Designing a minibinder against an Elizabethkingia DUF4296 domain-containing protein

Target, the DUF4296 domain-containing protein: MKYPIIITCFASLLTFGQTAKAKKAESLIRLEESETNFKKDLSASISKLKMANNTNVSPLYYQSLESELSYQSMLKNLIPVYEKYLTNEELDARIKNHKSKVQKPVKANHTFDTERQKAVIQWQNQAKEAADKAIAK

Starting binder: SEKRRRYLLVFLVFYKFANSLFRKGGNKKVREAAEAIANGDFDEADEILEEADDDEKELIEFLRKQAAKALEAA

All structures and binding outcomes here are computed predictions, not measurements.

1. The first mutant of the binder has glutamine in place of Arg6, proline in place of Lys24 and glutamate in place of Lys65. Arg6 grazes target Asn53, Lys24 sits in a loop near the like-charged target Arg116, and Lys65 makes no lasting contact. By the model's reckoning, this is a weaker binder than the starting design. Gln6 only brushes the target, the other new residues stay clear, and binder Leu21 loses its packing on target Phe38 and Val120. Proline may distort the loop, though its effect is not isolated.

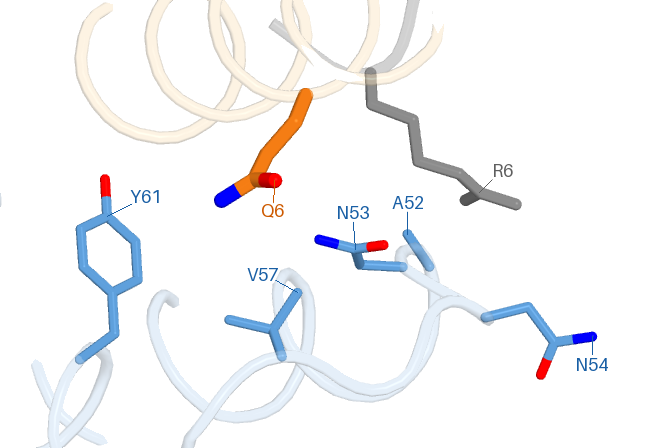
Glutamine (orange) in place of binder Arg6 (gray), with target residues including Asn53, Val57 and Tyr61 in blue. Each close-up shows one of several predicted models, with close polar atoms joined by dashes; a bond that most other predictions lack is treated as absent in the text.

2. Next come histidine in place of Phe17 and leucine in place of Phe22. Phe17 lies against target Phe38, Asp41, Leu42 and Ser45, and Phe22 against target Ile29, Glu32, Glu33, Leu78 and Arg116. Against the starting design, the mutant loses heavily on predicted affinity. No reliable bound arrangement emerges, which suggests that at least one of these rings anchors the complex.

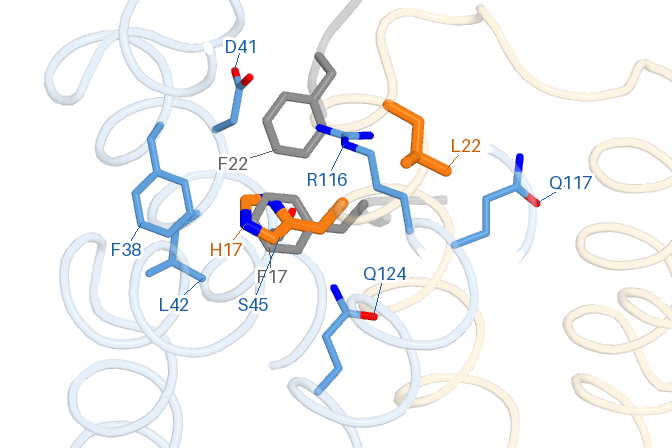
Histidine and leucine in place of binder Phe17 and Phe22, with target Phe38, Leu42 and Arg116.

3. This mutant has glutamine in place of Arg6, leucine in place of Val13 and methionine in place of Arg23. Val13, in the first helix, rests on target Ser45 and Leu49, while the arginines touch little or nothing. The calculations indicate that the set disfavors complex formation. Met23 reaches target Arg116, Gln117 and Val120, but binder Leu13 and Phe17 both lose target Ser45. The larger leucine may push the helix out of position.

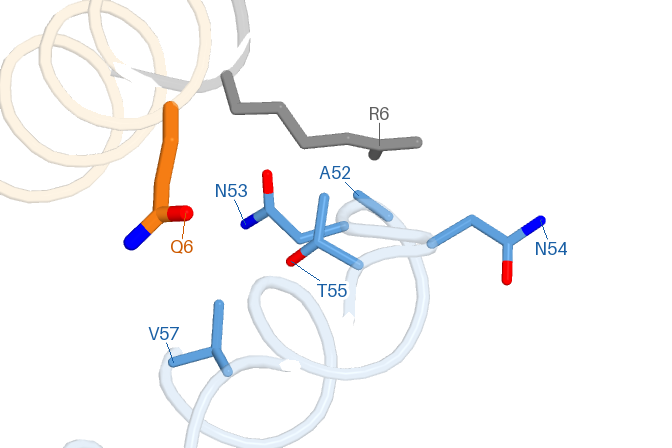
Glutamine in place of binder Arg6, with target Asn53, Thr55 and Val57.

4. Leucine in place of Val13 now comes with isoleucine in place of Leu21, a loop residue touching target Glu33, Phe38 and Val120. Should these substitutions be made, recognition of the target is expected to deteriorate. Leu13 again misses target Ser45, Ile21 trades target Phe38 and Val120 for Trp123, and binder Phe22 loses its backbone hydrogen bond to target Glu33. Both substitutions remain hydrophobic, so shape is the likelier problem.

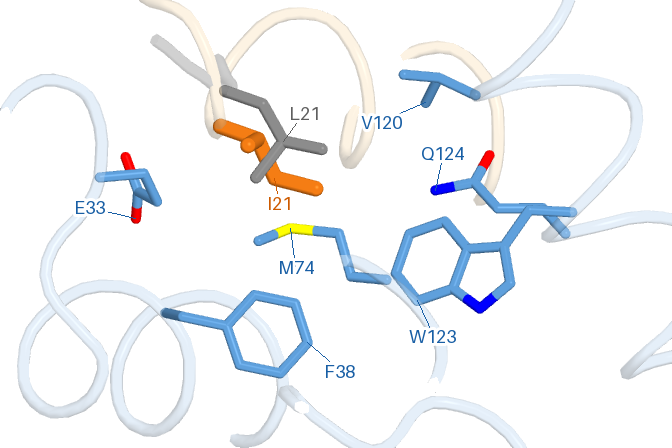
Isoleucine in place of binder Leu21, with target Glu33, Phe38, Val120 and Trp123.

5. Here the first helix takes serine in place of Arg6 and histidine in place of Ser20. Arg6 skims target Asn53, and Ser20 skims target Glu33 and Asp41. The model rates this a weaker binder than the starting design, which is still the best design so far. His20 hydrogen-bonds to target Asp41, but the binder's loop loses its packing on target Val120 and its backbone bond to Glu33. The new bond perhaps fails to repay that disturbance.

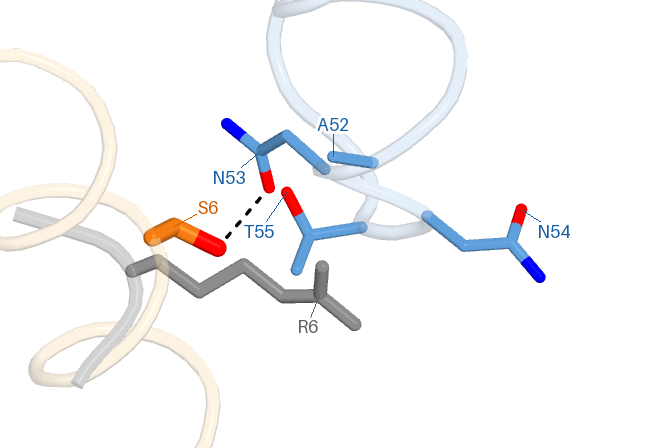
Serine in place of binder Arg6, with target Ala52, Asn53 and Thr55.

6. This mutant carries lysine in place of Ser20 and, in the fourth helix, glutamine in place of both Asp55 and Ala70. Ser20 lightly touches target Glu33 and Asp41, Asp55 just reaches target His110, and Ala70 has no regular partner. Against the starting design it wins on predicted affinity, and all three substitutions are carried forward. Gln55 hydrogen-bonds to target His110, including its backbone, and to Thr114. That longer, neutral side chain is a plausible contributor, since Gln70 only brushes the target and Lys20 approaches the like-charged target Lys48, but the effects cannot be separated.

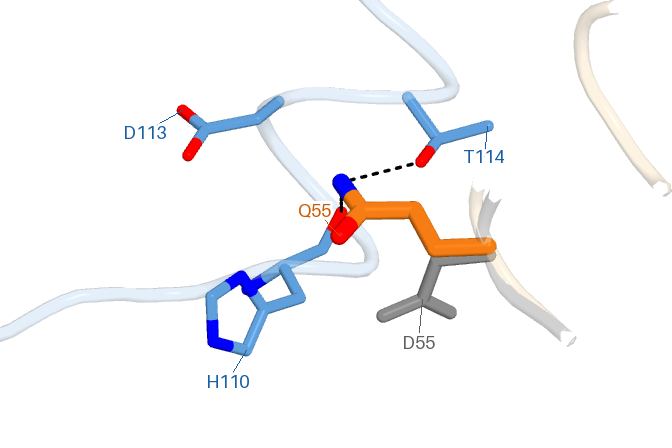
Glutamine in place of binder Asp55, with target His110, Asp113 and Thr114.

7. Glutamine now stands in place of both Phe22 and Phe62. Phe22 occupies the site around target Ile29 and Leu78, while Phe62, in the fourth helix, covers target Lys118, Ile121 and Gln122. The calculations indicate that the pair strongly disfavors complex formation. The binder can no longer be placed with confidence, probably because polar amides cannot replace broad nonpolar rings.

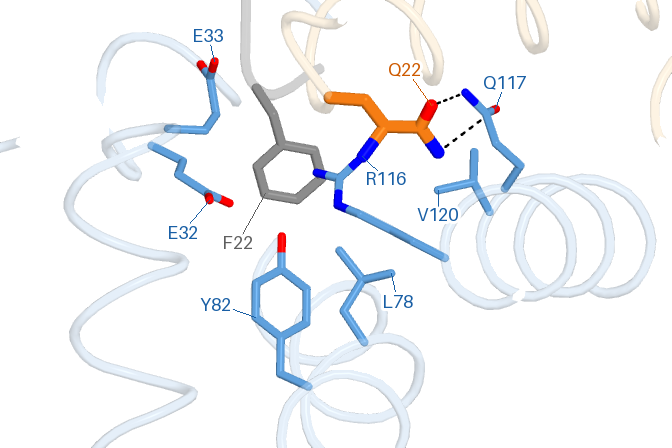
Glutamine in place of binder Phe22, with target Glu32, Glu33, Leu78 and Arg116.

8. The next mutant has histidine in place of Tyr15, leucine in place of Arg23 and tyrosine in place of Phe62. Tyr15 and Arg23 make only glancing contacts, whereas Phe62 lies on target Lys118, Ile121 and Gln122. With these substitutions, recognition is predicted to deteriorate sharply. Tyr62 loses target Gln122, His15 and Leu23 find no partner, and binder Asn19 loses its hydrogen bond to target Gln117. The added hydroxyl may fit poorly, but these modest changes hardly explain so large a drop.

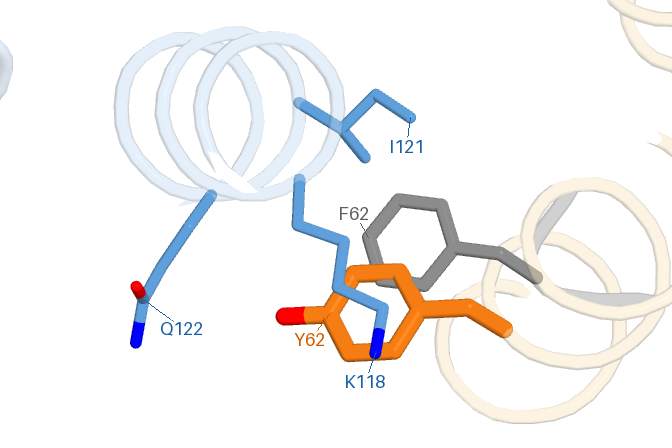
Tyrosine in place of binder Phe62, with target Lys118, Ile121 and Gln122.

9. Leucine goes in place of both Arg6 and Lys24. Arg6 grazes target Asn53 and Val57, and Lys24 now forms a salt bridge with target Asp113 while remaining near Arg116. By the model's reckoning, this is a stronger binder than the best design so far, and both leucines are kept. Leu6 settles on target Val57 and Tyr61, Leu24 makes only light contact, and binder Phe17 gains target Trp123. Covering a hydrophobic patch and relieving charge repulsion may both help.

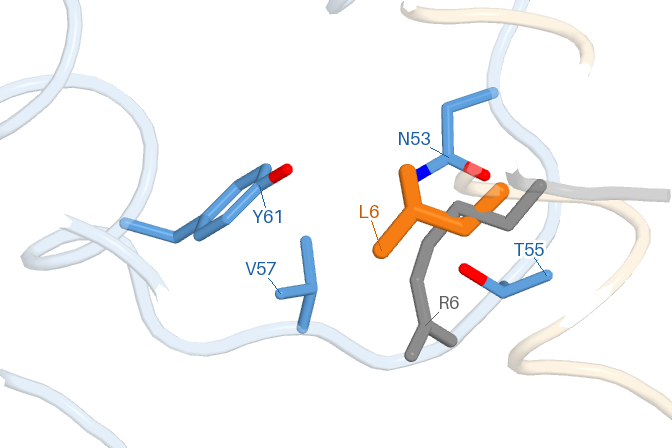
Leucine in place of binder Arg6, with target Asn53, Val57 and Tyr61.

10. This mutant puts serine in place of Leu6 and histidine in place of Phe17. Leu6 covers target Val57 and Tyr61, and Phe17 sits among target Phe38, Leu42 and Trp123. Against the best design so far, it loses by a wide margin on computed affinity. Both new side chains scarcely reach the target, and binder Leu9 comes away from target Leu49, Ala52 and Asn53. Smaller, polar residues seem unable to hold the first helix down.

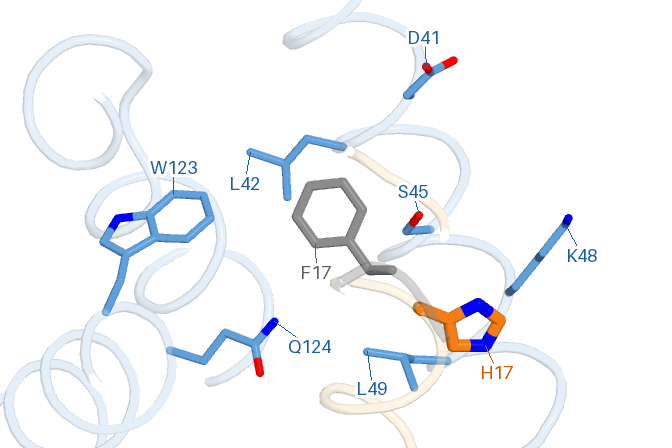
Histidine in place of binder Phe17, with target Leu42, Ser45 and Trp123.

11. Threonine goes in place of both Val10 and Phe62. Val10 touches target Leu49 and Lys128, and Phe62 spans target Lys118, Ile121 and Gln122. The calculations show complex formation to be greatly disfavored. Thr10 keeps valine's partners, while Thr62 retains only target Ile121. Losing the ring's reach is a likely cost, and a hydroxyl beside target Leu49 may be another.

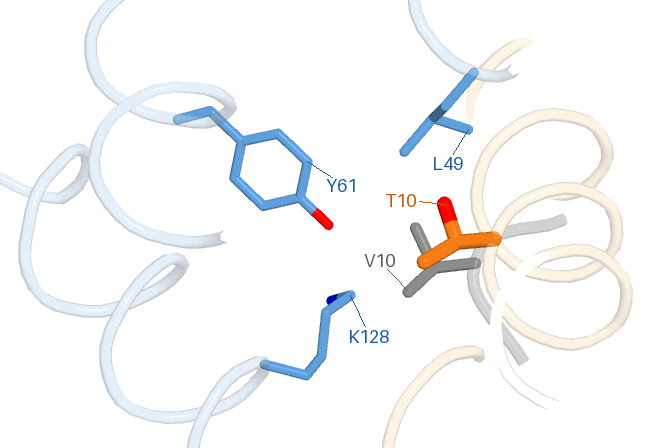
Threonine in place of binder Val10, with target Leu49, Tyr61 and Lys128.

12. Next come tryptophan in place of Phe11 and tyrosine in place of both Lys20 and Phe22. Phe11 has no consistent contact, Lys20 brushes target Asp41, and Phe22 nestles among target residues including Ile29, Met74 and Leu78. Should these substitutions be made, recognition is expected to deteriorate severely. Trp11 reaches target Lys128 and Tyr20 finds no partner. Tyr22 gains target Val120 but keeps only Leu78 of its former neighbors, suggesting that this site accommodates a hydroxyl poorly.

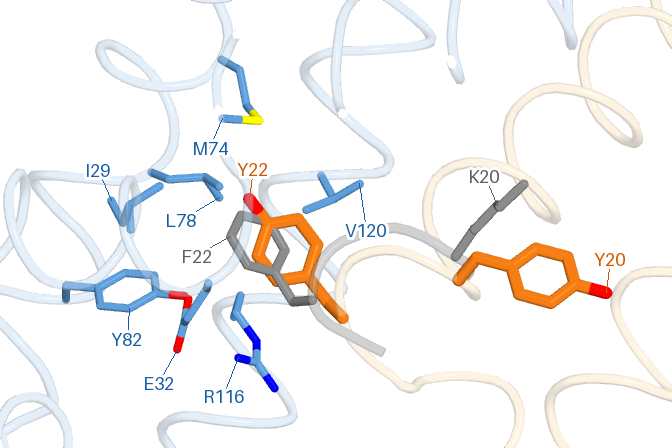
Tyrosine in place of binder Lys20 and Phe22, with target Ile29, Met74, Leu78 and Val120.

13. This mutant has lysine in place of Leu6, aspartate in place of Gln55 and phenylalanine in place of Gln70. Leu6 rests on target Val57 and Tyr61, Gln55 on target His110, and Gln70 on target Lys128, with a hydrogen bond to Glu129. The model reckons it a much weaker binder than the best design so far. Lys6 leaves the surface, Asp55 hardly engages, and Phe70 keeps the packing without the bond. Each loss could contribute.

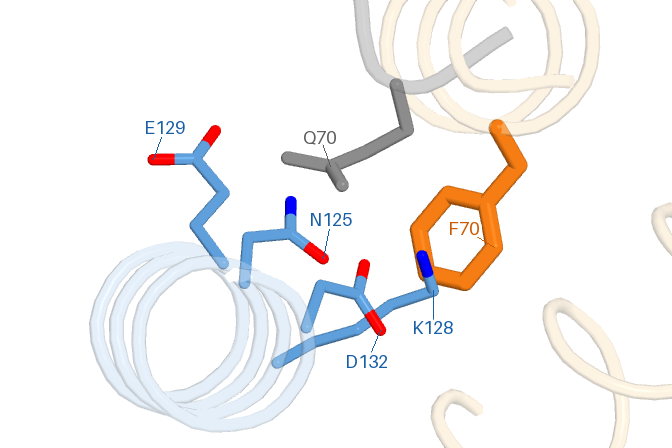
Phenylalanine in place of binder Gln70, with target Asn125, Lys128 and Glu129.

14. The fourth helix now takes isoleucine in place of Leu59 and methionine in place of Lys69. Leu59 meets target Thr114 and Gln117, and Lys69 just reaches target Glu129. Against the best design so far, the mutant loses on predicted affinity. Ile59 keeps those partners and adds target Lys118, while Met69 has none. The contacts do not readily explain this, although a weak attraction to target Glu129 may be lost.

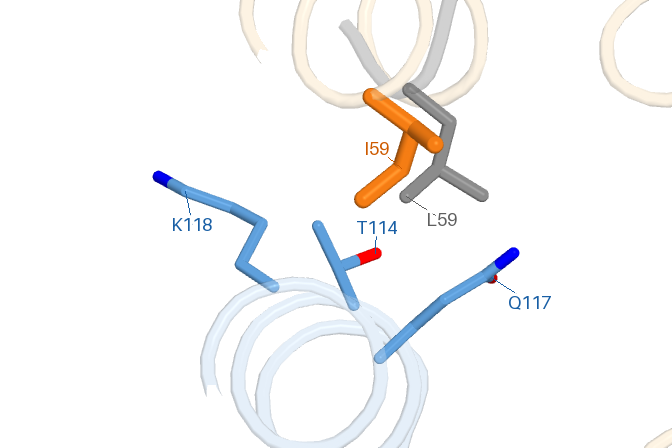
Isoleucine in place of binder Leu59, with target Thr114, Gln117 and Lys118.

15. Here tyrosine stands in place of Val13 and asparagine in place of Phe22. Val13 touches target Ser45 and Leu49, and Phe22 fills the site lined by target Ile29, Met74 and Leu78. According to the calculations, the pair strongly disfavors complex formation. Tyr13 spreads over target Lys48, Leu49 and Ala52, but binder Phe17 loses target Ser45. Asn22 hydrogen-bonds to target Arg116 and abandons the hydrophobic site, probably a poor exchange.

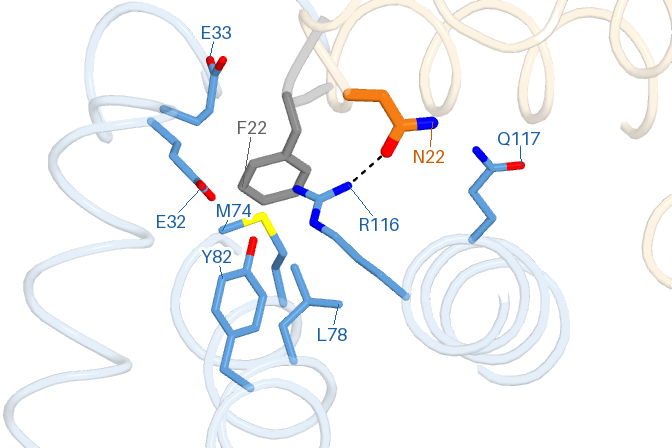
Asparagine in place of binder Phe22, with target Met74, Leu78, Arg116 and Gln117.

16. This mutant has isoleucine in place of Val10 and serine in place of Ala18, both in the first helix. Val10 touches target Leu49 and Lys128, and Ala18 touches target Val120. With these substitutions, recognition is predicted to improve, and both are kept. The old partners remain, while Ile10 adds target Tyr61 and Ser18 hydrogen-bonds to target Gln117. Either small extension may help, apparently outweighing losses elsewhere, such as binder Leu6 leaving target Tyr61.

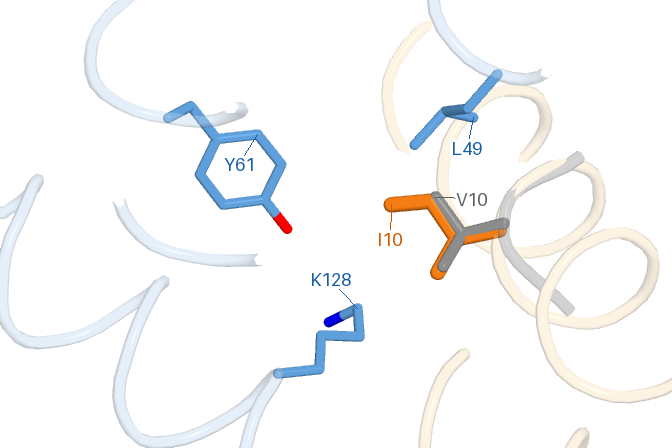
Isoleucine in place of binder Val10, with target Leu49, Tyr61 and Lys128.

That last mutant is the best design overall and is predicted to bind far better than the start, with a confidently modelled interface. It carries the new residues Leu6, Ile10, Ser18, Lys20, Leu24, Gln55 and Gln70.

Final binder: SEKRRLYLLIFLVFYKFSNKLFRLGGNKKVREAAEAIANGDFDEADEILEEADDQEKELIEFLRKQAAKQLEAA

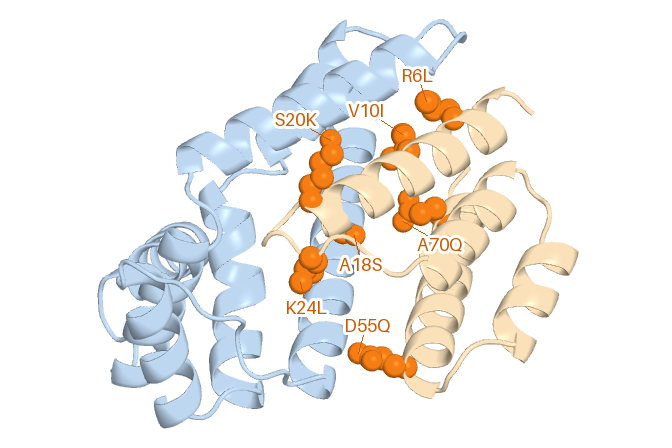
The final complex, with the target pale blue, the binder pale orange and side chains that differ from the start as orange spheres.

For this target, the predictions favor an interface built on three binder phenylalanines: Phe17 against target Phe38, Leu42 and Trp123, Phe22 against target Ile29 and Leu78, and Phe62 across target Lys118, Ile121 and Gln122. Around them they favor closely fitting aliphatic residues, with Leu6 on target Val57, Ile10 and Val13 on target Leu49, and Leu21 on target Phe38 and Val120. Binder Leu9, Phe14, Leu63 and Gln66 also make contact but are untested. Neutral hydrogen-bonding side chains suit the polar sites, with Ser18 at target Gln117, Gln55 at target His110 and Thr114, and Gln70 at target Lys128.

The predictions argue against shrinking those three rings or making them more polar, even by a hydroxyl. They also disfavor polar or charged residues at binder position 6, extra bulk at 13, and isoleucine at 21 or 59. Because every mutant combines substitutions, these preferences are inferences, best supported at positions 6, 17, 22 and 62, where repeated changes point the same way.